# Nanobody variants against tRNA 2-thiouridine synthesizing protein B

The target was tRNA 2-thiouridine synthesizing protein B from Desulfovibrionales.

Target sequence: MLFFVNKPEEKVLERIALVGGDEDKALLLVGDAAVLGTAHWEEKLEDMDVEDIYVAKDAVDARNIELSDNCEVVDYAQMVDLLLGSDEKVVSL

Starting nanobody, numbered sequentially along the chain: QLQLVESGGGLVQAGGSMRLSCAASRNIFYFETGWHRQAPGKQRELVAKIYLGRIDYADSVKGRFTISRDNTKNTVYLQMNSLKVEDTAVYYCAALRRKRGETYWGQGTQVTVSS

Predicted starting complex, target first:
Amino acid sequence: MLFFVNKPEEKVLERIALVGGDEDKALLLVGDAAVLGTAHWEEKLEDMDVEDIYVAKDAVDARNIELSDNCEVVDYAQMVDLLLGSDEKVVSL
Amino acid sequence: QLQLVESGGGLVQAGGSMRLSCAASRNIFYFETGWHRQAPGKQRELVAKIYLGRIDYADSVKGRFTISRDNTKNTVYLQMNSLKVEDTAVYYCAALRRKRGETYWGQGTQVTVSS
């Protein structure tokens, strides 16, 4: 299940945990949500069974943030592939 | 707990073509997936891999082999053209979740290229 996230809030993580339940989760972080890819959130995301963390390149470049090692920076073409290239359910939060 | 099953191997004449398939037991979209091969008495080597639209080939197969993935069928393909005797090997499907470090392997399928 892929979560498309544009808000940098801890309550968004609580909603992801509720909606995703026990399933493996992938996050696509855009805009201000890119901060959720920093080391501050790493343990919380691991505890939620977040298997993959993708962060928009433009969000990282615009914010001069340091991502944790478990994040992958993706360009626009890769974001389109994440959103449209699989049968995975996409949940926008 | 990802299972991979290869098919499509067999005997083919040099210069011929063959298509390998790898069926995954679940969605492999977030995996780096690909093909490795092992000839008798040699180490297993990467042939081709695909991840988020990025494709890499071994130099020895560039221009002859094409990897593709059908995410709706959870299947990875290897189209092999202009086959050579040195392409003879057991071909293995592999899937890796890049940030987790675990690699899943299929049982392999034999490809034999006769001259």

All structures and binding outcomes here were computed, and measurements might tell a different story.

## 1. Asn27His/Tyr30Asn

With Asn27His/Tyr30Asn introduced into CDR1, predicted affinity fell, and the starting design remained the baseline. Asn27 had hydrogen-bonded to target Glu88, while Tyr30 lay against target Ala26, Asp52, Tyr54, Leu82 and Glu88. The variant could not be placed reliably. Losing the ring was a plausible cause, though the two replacements were not separated.

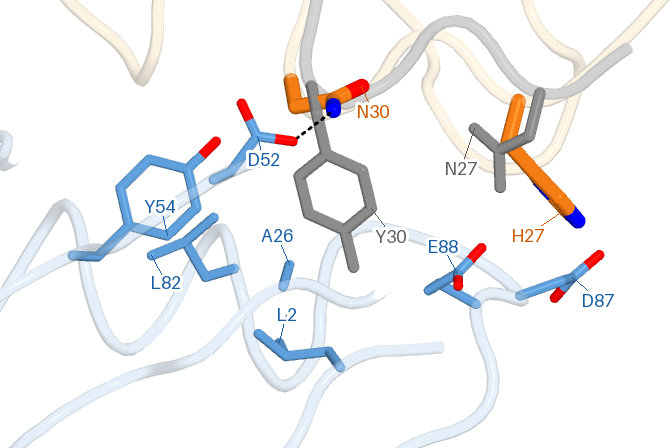
Asn27His/Tyr30Asn near target Tyr54, Leu82 and Glu88, with old side chains gray, new ones orange and target residues blue. Each close-up shows one of several predicted models, with close polar atoms joined by dashes; some don't hold up in repeat predictions, and the text doesn't count them.

## 2. Tyr51Leu

In the Tyr51Leu variant, modelled recognition of the target was poorer. In the baseline, this CDR2 tyrosine both rested against target Glu72 and hydrogen-bonded to it. No dependable pose emerged with leucine, whose side chain has nothing to donate to a carboxylate.

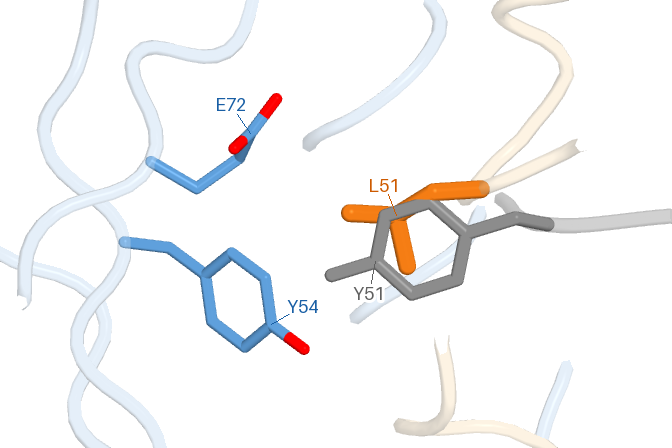
Tyr51Leu beside target Tyr54 and Glu72.

## 3. Phe29Tyr/Tyr30Asn

Versus the baseline, Phe29Tyr/Tyr30Asn was predicted to be much the weaker binder. Phe29 of CDR1 had covered target Asp81, Leu82, Gly85 and Ser86, where a helix runs into a loop. The variant added a hydroxyl there and removed the neighbouring ring. Its binding geometry was uncertain, and neither replacement could be blamed from this pair alone.

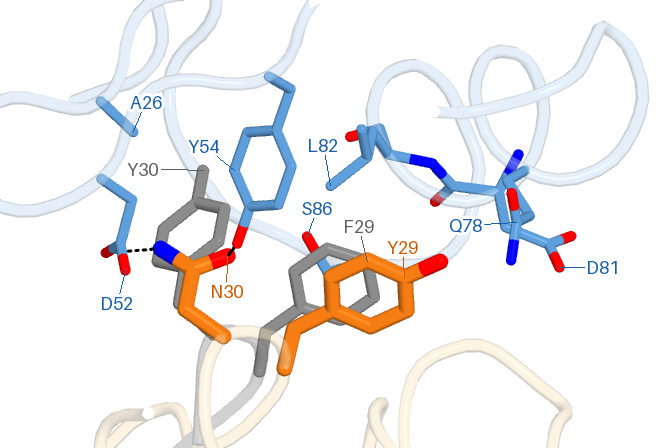
Phe29Tyr/Tyr30Asn with target Tyr54, Asp81, Leu82 and Ser86.

## 4. Arg97Tyr

With Arg97Tyr in CDR3, computed affinity dropped. The arginine had formed salt bridges with target Asp24 and Asp52 and leaned on target Glu51. A bulky, neutral ring may have suited this acidic patch less well, although the modelled complex was too uncertain to show how.

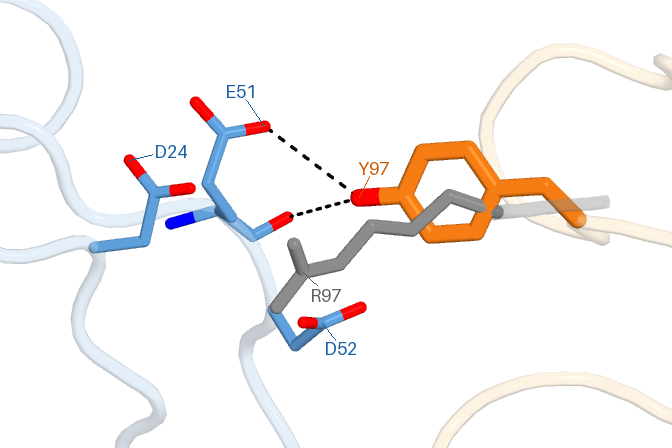
Arg97Tyr near target Asp24, Glu51 and Asp52.

## 5. Tyr30Ser

In the Tyr30Ser variant, predicted recognition was far poorer. This time binder position 30 changed alone, and no convincing complex resulted. Serine has a hydroxyl but is much too short to span the surface around target Ala26, Tyr54 and Leu82, which suggested that the ring's bulk and reach mattered.

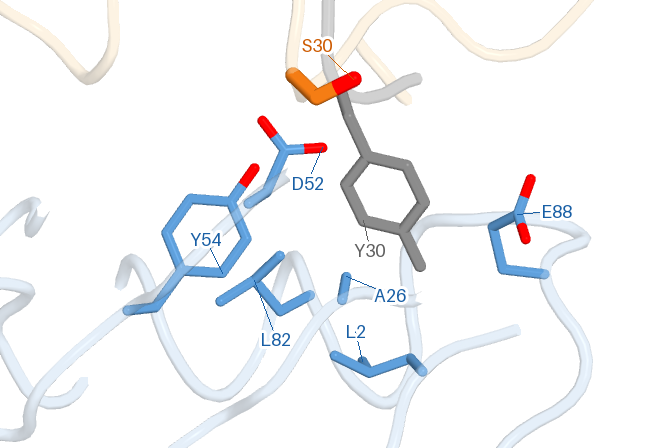
Tyr30Ser among target Ala26, Tyr54, Leu82 and Glu88.

## 6. Leu52Thr

Against the baseline, Leu52Thr was expected to bind far more weakly. This CDR2 leucine had made hydrophobic contact with target Tyr54 and Leu82, the same side chains that met binder Tyr30. Threonine, being shorter and more polar, probably covered them poorly, though its placement was unresolved.

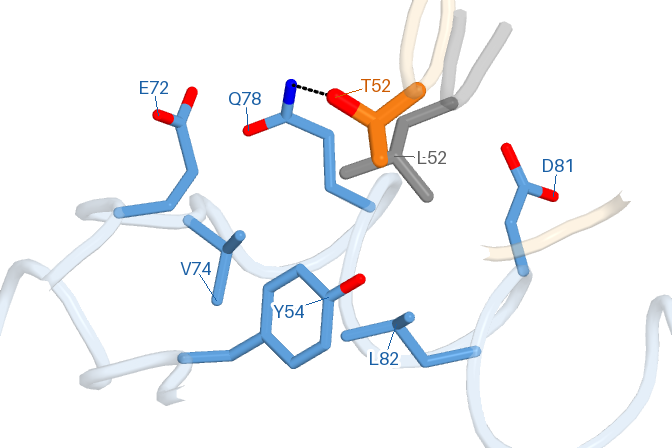
Leu52Thr facing target Tyr54, Gln78 and Leu82.

## 7. Phe29Tyr

With Phe29Tyr introduced alone, predicted affinity rose sharply, and this variant became the baseline. The ring still lay on target Leu82 and Ser86, and the residue now hydrogen-bonded to the backbone of target Asp81 and Leu82 and to the Asp81 side chain. The last turn of a helix often leaves carbonyls free to accept such bonds.

Nearby, binder Leu52 reached target Gln78, and framework Asn71 gained hydrogen bonds to target Asp87 and the Ser86 backbone. Binder Arg97 lost its salt bridge to target Asp24. In hindsight, Tyr30Asn was the likely liability in variant 3.

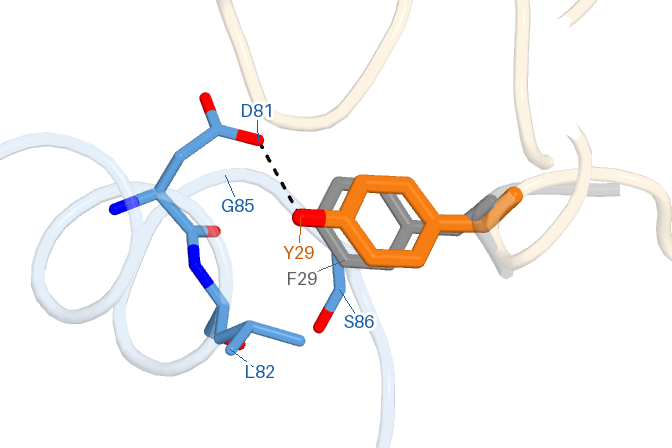
Phe29Tyr against target Asp81, Leu82, Gly85 and Ser86.

## 8. Arg98Lys/Thr103Leu

In the Arg98Lys/Thr103Leu variant, modelled recognition was better, and both CDR3 replacements joined the baseline. Arg98 had formed a salt bridge with target Glu72, which the lysine only grazed. Position 103 made no lasting contact with either side chain.

In CDR1, Tyr29 gained packing against target Asp81 and Tyr30 a hydrogen bond to target Glu88. The contacts at the replaced positions did not explain the improvement, and neither replacement could be credited alone.

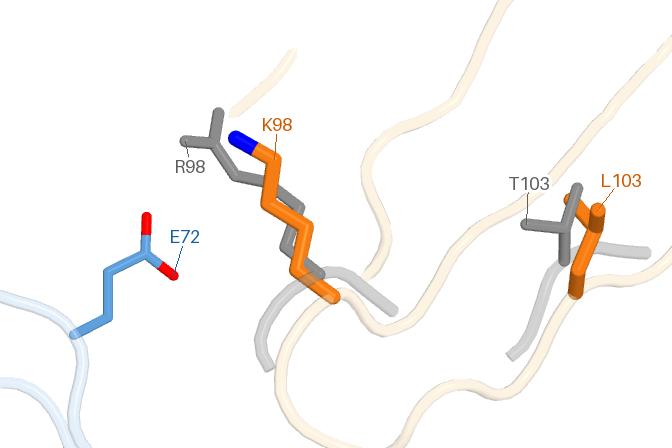
Arg98Lys/Thr103Leu shown with target Glu72.

## 9. Tyr51Phe

Versus the new baseline, Tyr51Phe was predicted to be a far weaker binder. Phenylalanine retained the ring but lacked the hydroxyl that could bond to target Glu72, and the nanobody had no trustworthy pose. Together with Tyr51Leu, this suggested that hydrophobic bulk was insufficient here without a hydrogen-bond donor.

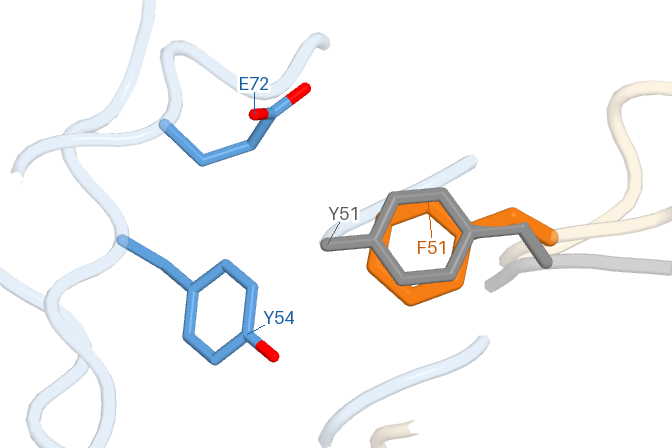
Tyr51Phe beside target Tyr54 and Glu72.

## 10. Tyr30Trp/Arg100Tyr

With Tyr30Trp/Arg100Tyr introduced, computed affinity fell steeply. Tryptophan may have been too large for the site Tyr30 occupied, while tyrosine at CDR3 position 100 could not preserve the arginine's salt bridge to target Glu51. The complex was poorly defined, and either change could have been responsible.

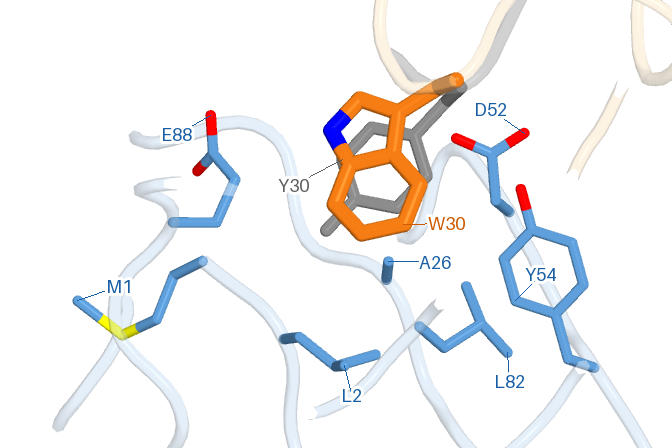
Tyr30Trp among target Ala26, Tyr54, Leu82 and Glu88.

## 11. Gly53Tyr/Lys99Arg

In the Gly53Tyr/Lys99Arg variant, predicted recognition was much poorer. The backbone of CDR2 Gly53 had hydrogen-bonded to target Asp81, and CDR3 Lys99 had lain along target Asn70, Cys71 and Glu72. A large ring in place of glycine could have distorted CDR2, but with two changes and no reliable structure, that remained conjecture.

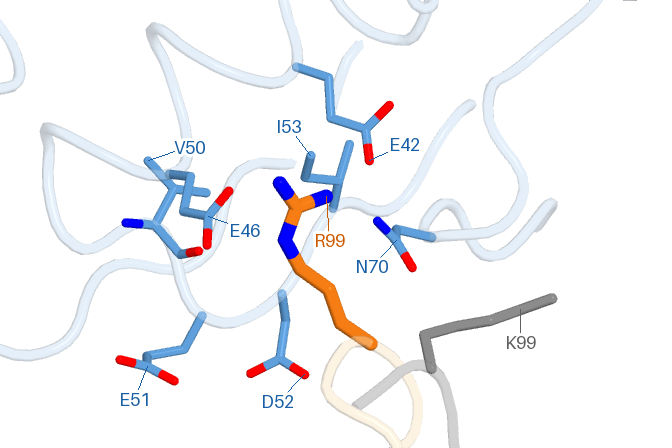
Lys99Arg near target Glu51, Asp52 and Asn70.

## 12. Tyr30Leu

Compared with the baseline, Tyr30Leu was expected to bind much less tightly. Leucine offered a hydrophobic side chain, but neither the flat ring that had met target Tyr54 and Leu82 nor a hydroxyl for target Glu88. No clear binding mode emerged, so hydrophobicity alone seemed inadequate at this position.

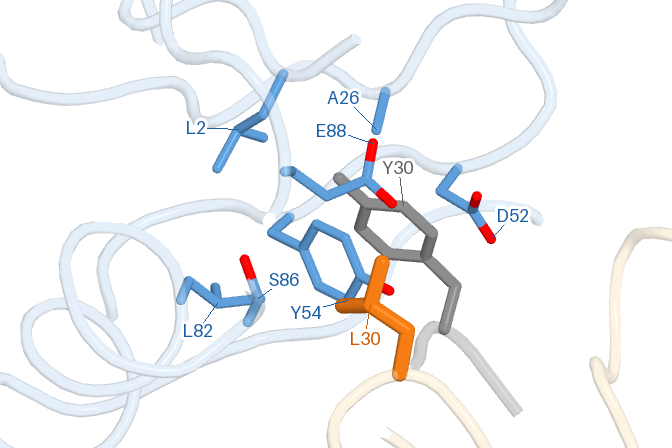
Tyr30Leu with target Ala26, Tyr54, Leu82 and Glu88.

## 13. Leu52Arg

With Leu52Arg in place, modelled affinity dropped sharply. The leucine had been seated against target Tyr54, Gln78 and Leu82. Although acidic residues surround that patch, a long, charged side chain probably fitted its largely nonpolar centre badly. The variant gave no credible pose of its own.

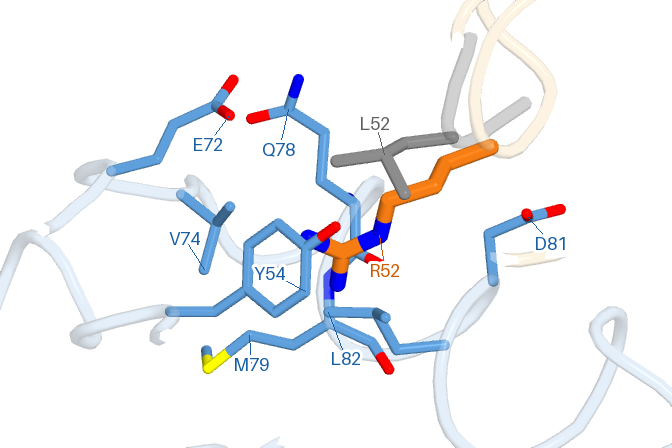
Leu52Arg, laid onto the baseline pose, near target Tyr54, Gln78 and Leu82.

## 14. Tyr29Phe

In the Tyr29Phe variant, computed recognition was far poorer. Phenylalanine still touched target Leu82, Gly85 and Ser86, but the hydrogen bonds to target Asp81 and Leu82 were gone. Binder Leu52 also lost contact with target Tyr54, as did binder Asn71 with target Asp87. The reversal supported the idea that this hydroxyl helped to seat the surrounding interface.

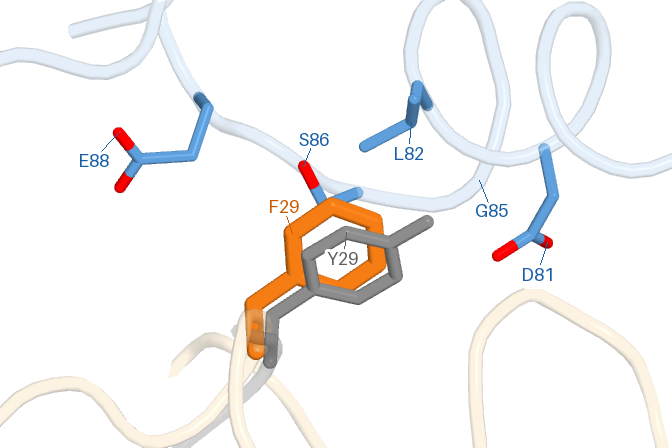
Tyr29Phe against target Asp81, Leu82, Gly85 and Ser86.

## 15. Tyr30Phe

Versus the baseline, Tyr30Phe was predicted to be much the weaker binder. The ring kept all its packing partners but lost the hydrogen bond to target Glu88. Binder Tyr29 and Gly53 also gave up hydrogen bonds to target Asp81, and binder Leu52 parted from target Gln78. The hydroxyl therefore seemed to matter alongside the ring, perhaps by holding CDR1 and CDR2 in register with the target helix.

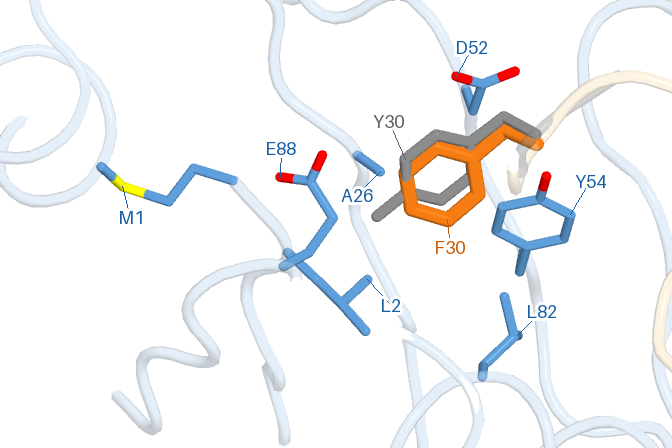
Tyr30Phe among target Ala26, Asp52, Tyr54, Leu82 and Glu88.

## 16. Arg97Asn

With Arg97Asn introduced, predicted affinity fell a long way. In this baseline, Arg97 rested on target Glu51 and formed a salt bridge with target Asp52. Asparagine is neutral and may have been too short to engage either, though the variant could not be positioned with any certainty.

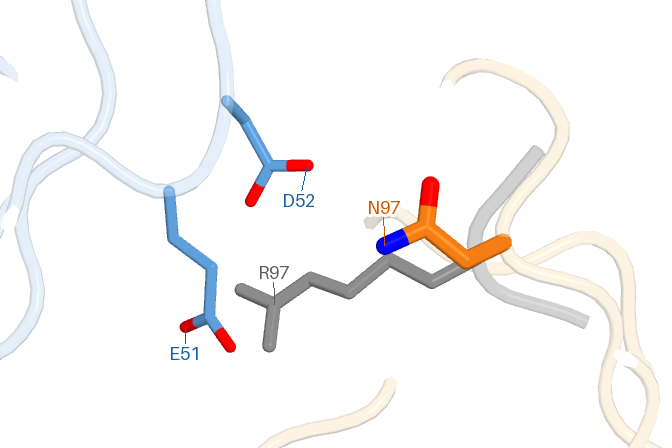
Arg97Asn beside target Glu51 and Asp52.

## 17. Arg97His

In the Arg97His variant, modelled recognition was better, and the replacement was carried into the baseline. Histidine hydrogen-bonded to target Asp52, without the arginine's salt bridge or its packing on target Glu51. A salt bridge was thus apparently dispensable. Since tyrosine and asparagine can also donate hydrogen bonds yet had fared worse than arginine, the imidazole's particular size and geometry probably mattered.

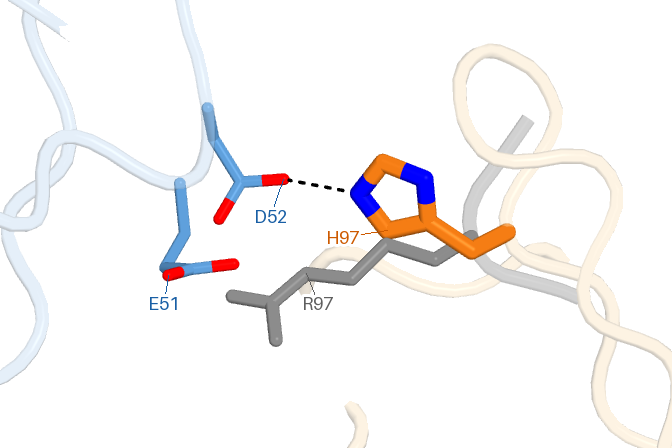
Arg97His beside target Glu51 and Asp52.

## 18. Tyr51Glu/Leu52Tyr

Against that baseline, Tyr51Glu/Leu52Tyr was expected to bind far more weakly. Glutamate replaced the donor to target Glu72 with a like charge, while tyrosine added bulk where leucine had fitted against target Tyr54, Gln78 and Leu82. Repulsion and crowding were both plausible, but no well-defined complex was available to distinguish them.

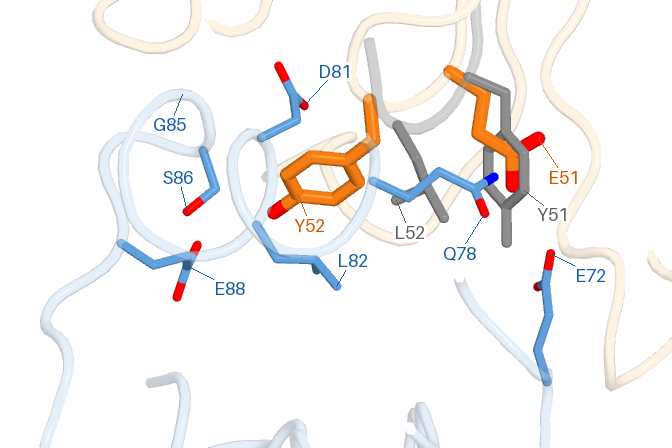
Tyr51Glu/Leu52Tyr, laid onto the baseline pose, with target Glu72, Gln78 and Leu82.

## 19. Tyr29Phe/Lys99Arg

With Tyr29Phe/Lys99Arg introduced, computed affinity fell sharply. Phe29 again kept its packing without the hydrogen bonds, and binder Asn71 lost its bonds to target Ser86 and Asp87, although binder Tyr30 regained contact with target Leu82.

Lys99 had bonded to the backbone of target Cys71. The arginine stayed against target Asn70 but bonded to the backbone of target Glu51 instead. Variant 14 suggested that Tyr29Phe could account for the decline, leaving the effect of Lys99Arg unknown.

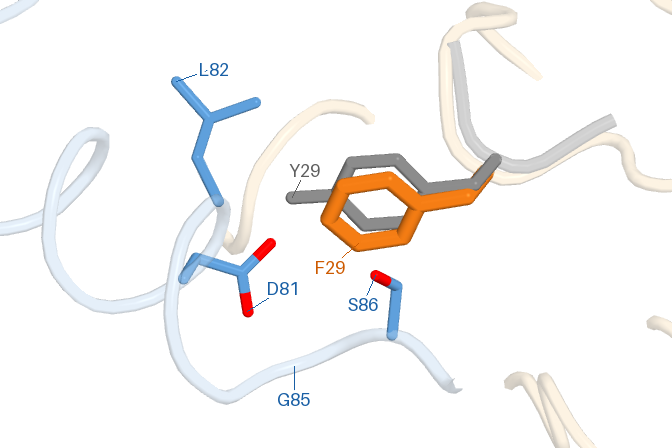
Tyr29Phe with target Asp81, Leu82, Gly85 and Ser86.

## The final design and what the target favors

The best design was variant 17, carrying Phe29Tyr/Arg97His/Arg98Lys/Thr103Leu. It was predicted to bind far better than the starting nanobody, and its interface was modelled with confidence.

Final sequence: QLQLVESGGGLVQAGGSMRLSCAASRNIYYFETGWHRQAPGKQRELVAKIYLGRIDYADSVKGRFTISRDNTKNTVYLQMNSLKVEDTAVYYCAALHKKRGELYWGQGTQVTVSS

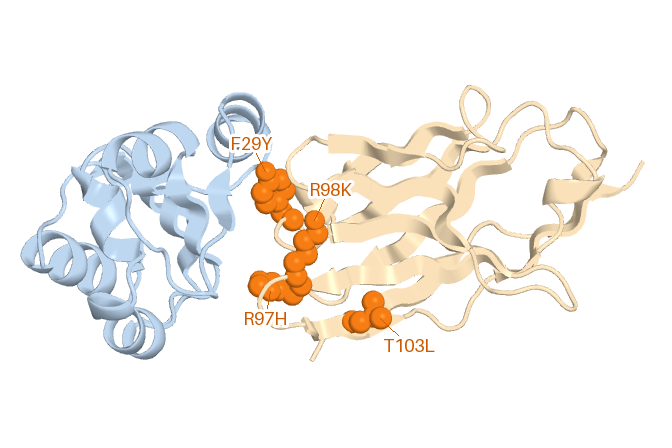
The final complex, with the target pale blue, the binder pale orange and side chains that differ from the start as orange spheres.

The predictions favored a binder that covered the target's Tyr54 and Leu82 patch and offered hydrogen bonds to the acidic residues around it. Tyrosine was preferred at binder position 29 for the helix end at target Asp81 and Leu82, at 30 for the surface between target Tyr54 and Glu88, and at 51 for target Glu72. Phenylalanine was much poorer at each, even though the Tyr30 hydrogen bond was absent from the final model. Leucine suited binder position 52, and histidine did best at 97, opposite target Asp52.

Binder Asn27, Gly53, Asn71, Thr72, Lys99 and Arg100 supplied further contacts, but none was tested alone, and Lys98 and Leu103 were supported only as a pair. The predictions argued against removing the tyrosine hydroxyls, shrinking position 30, putting threonine or arginine at 52, or using asparagine or tyrosine at 97. Despite the acidic surface, they favored close fit and well-placed donors over positive charge alone.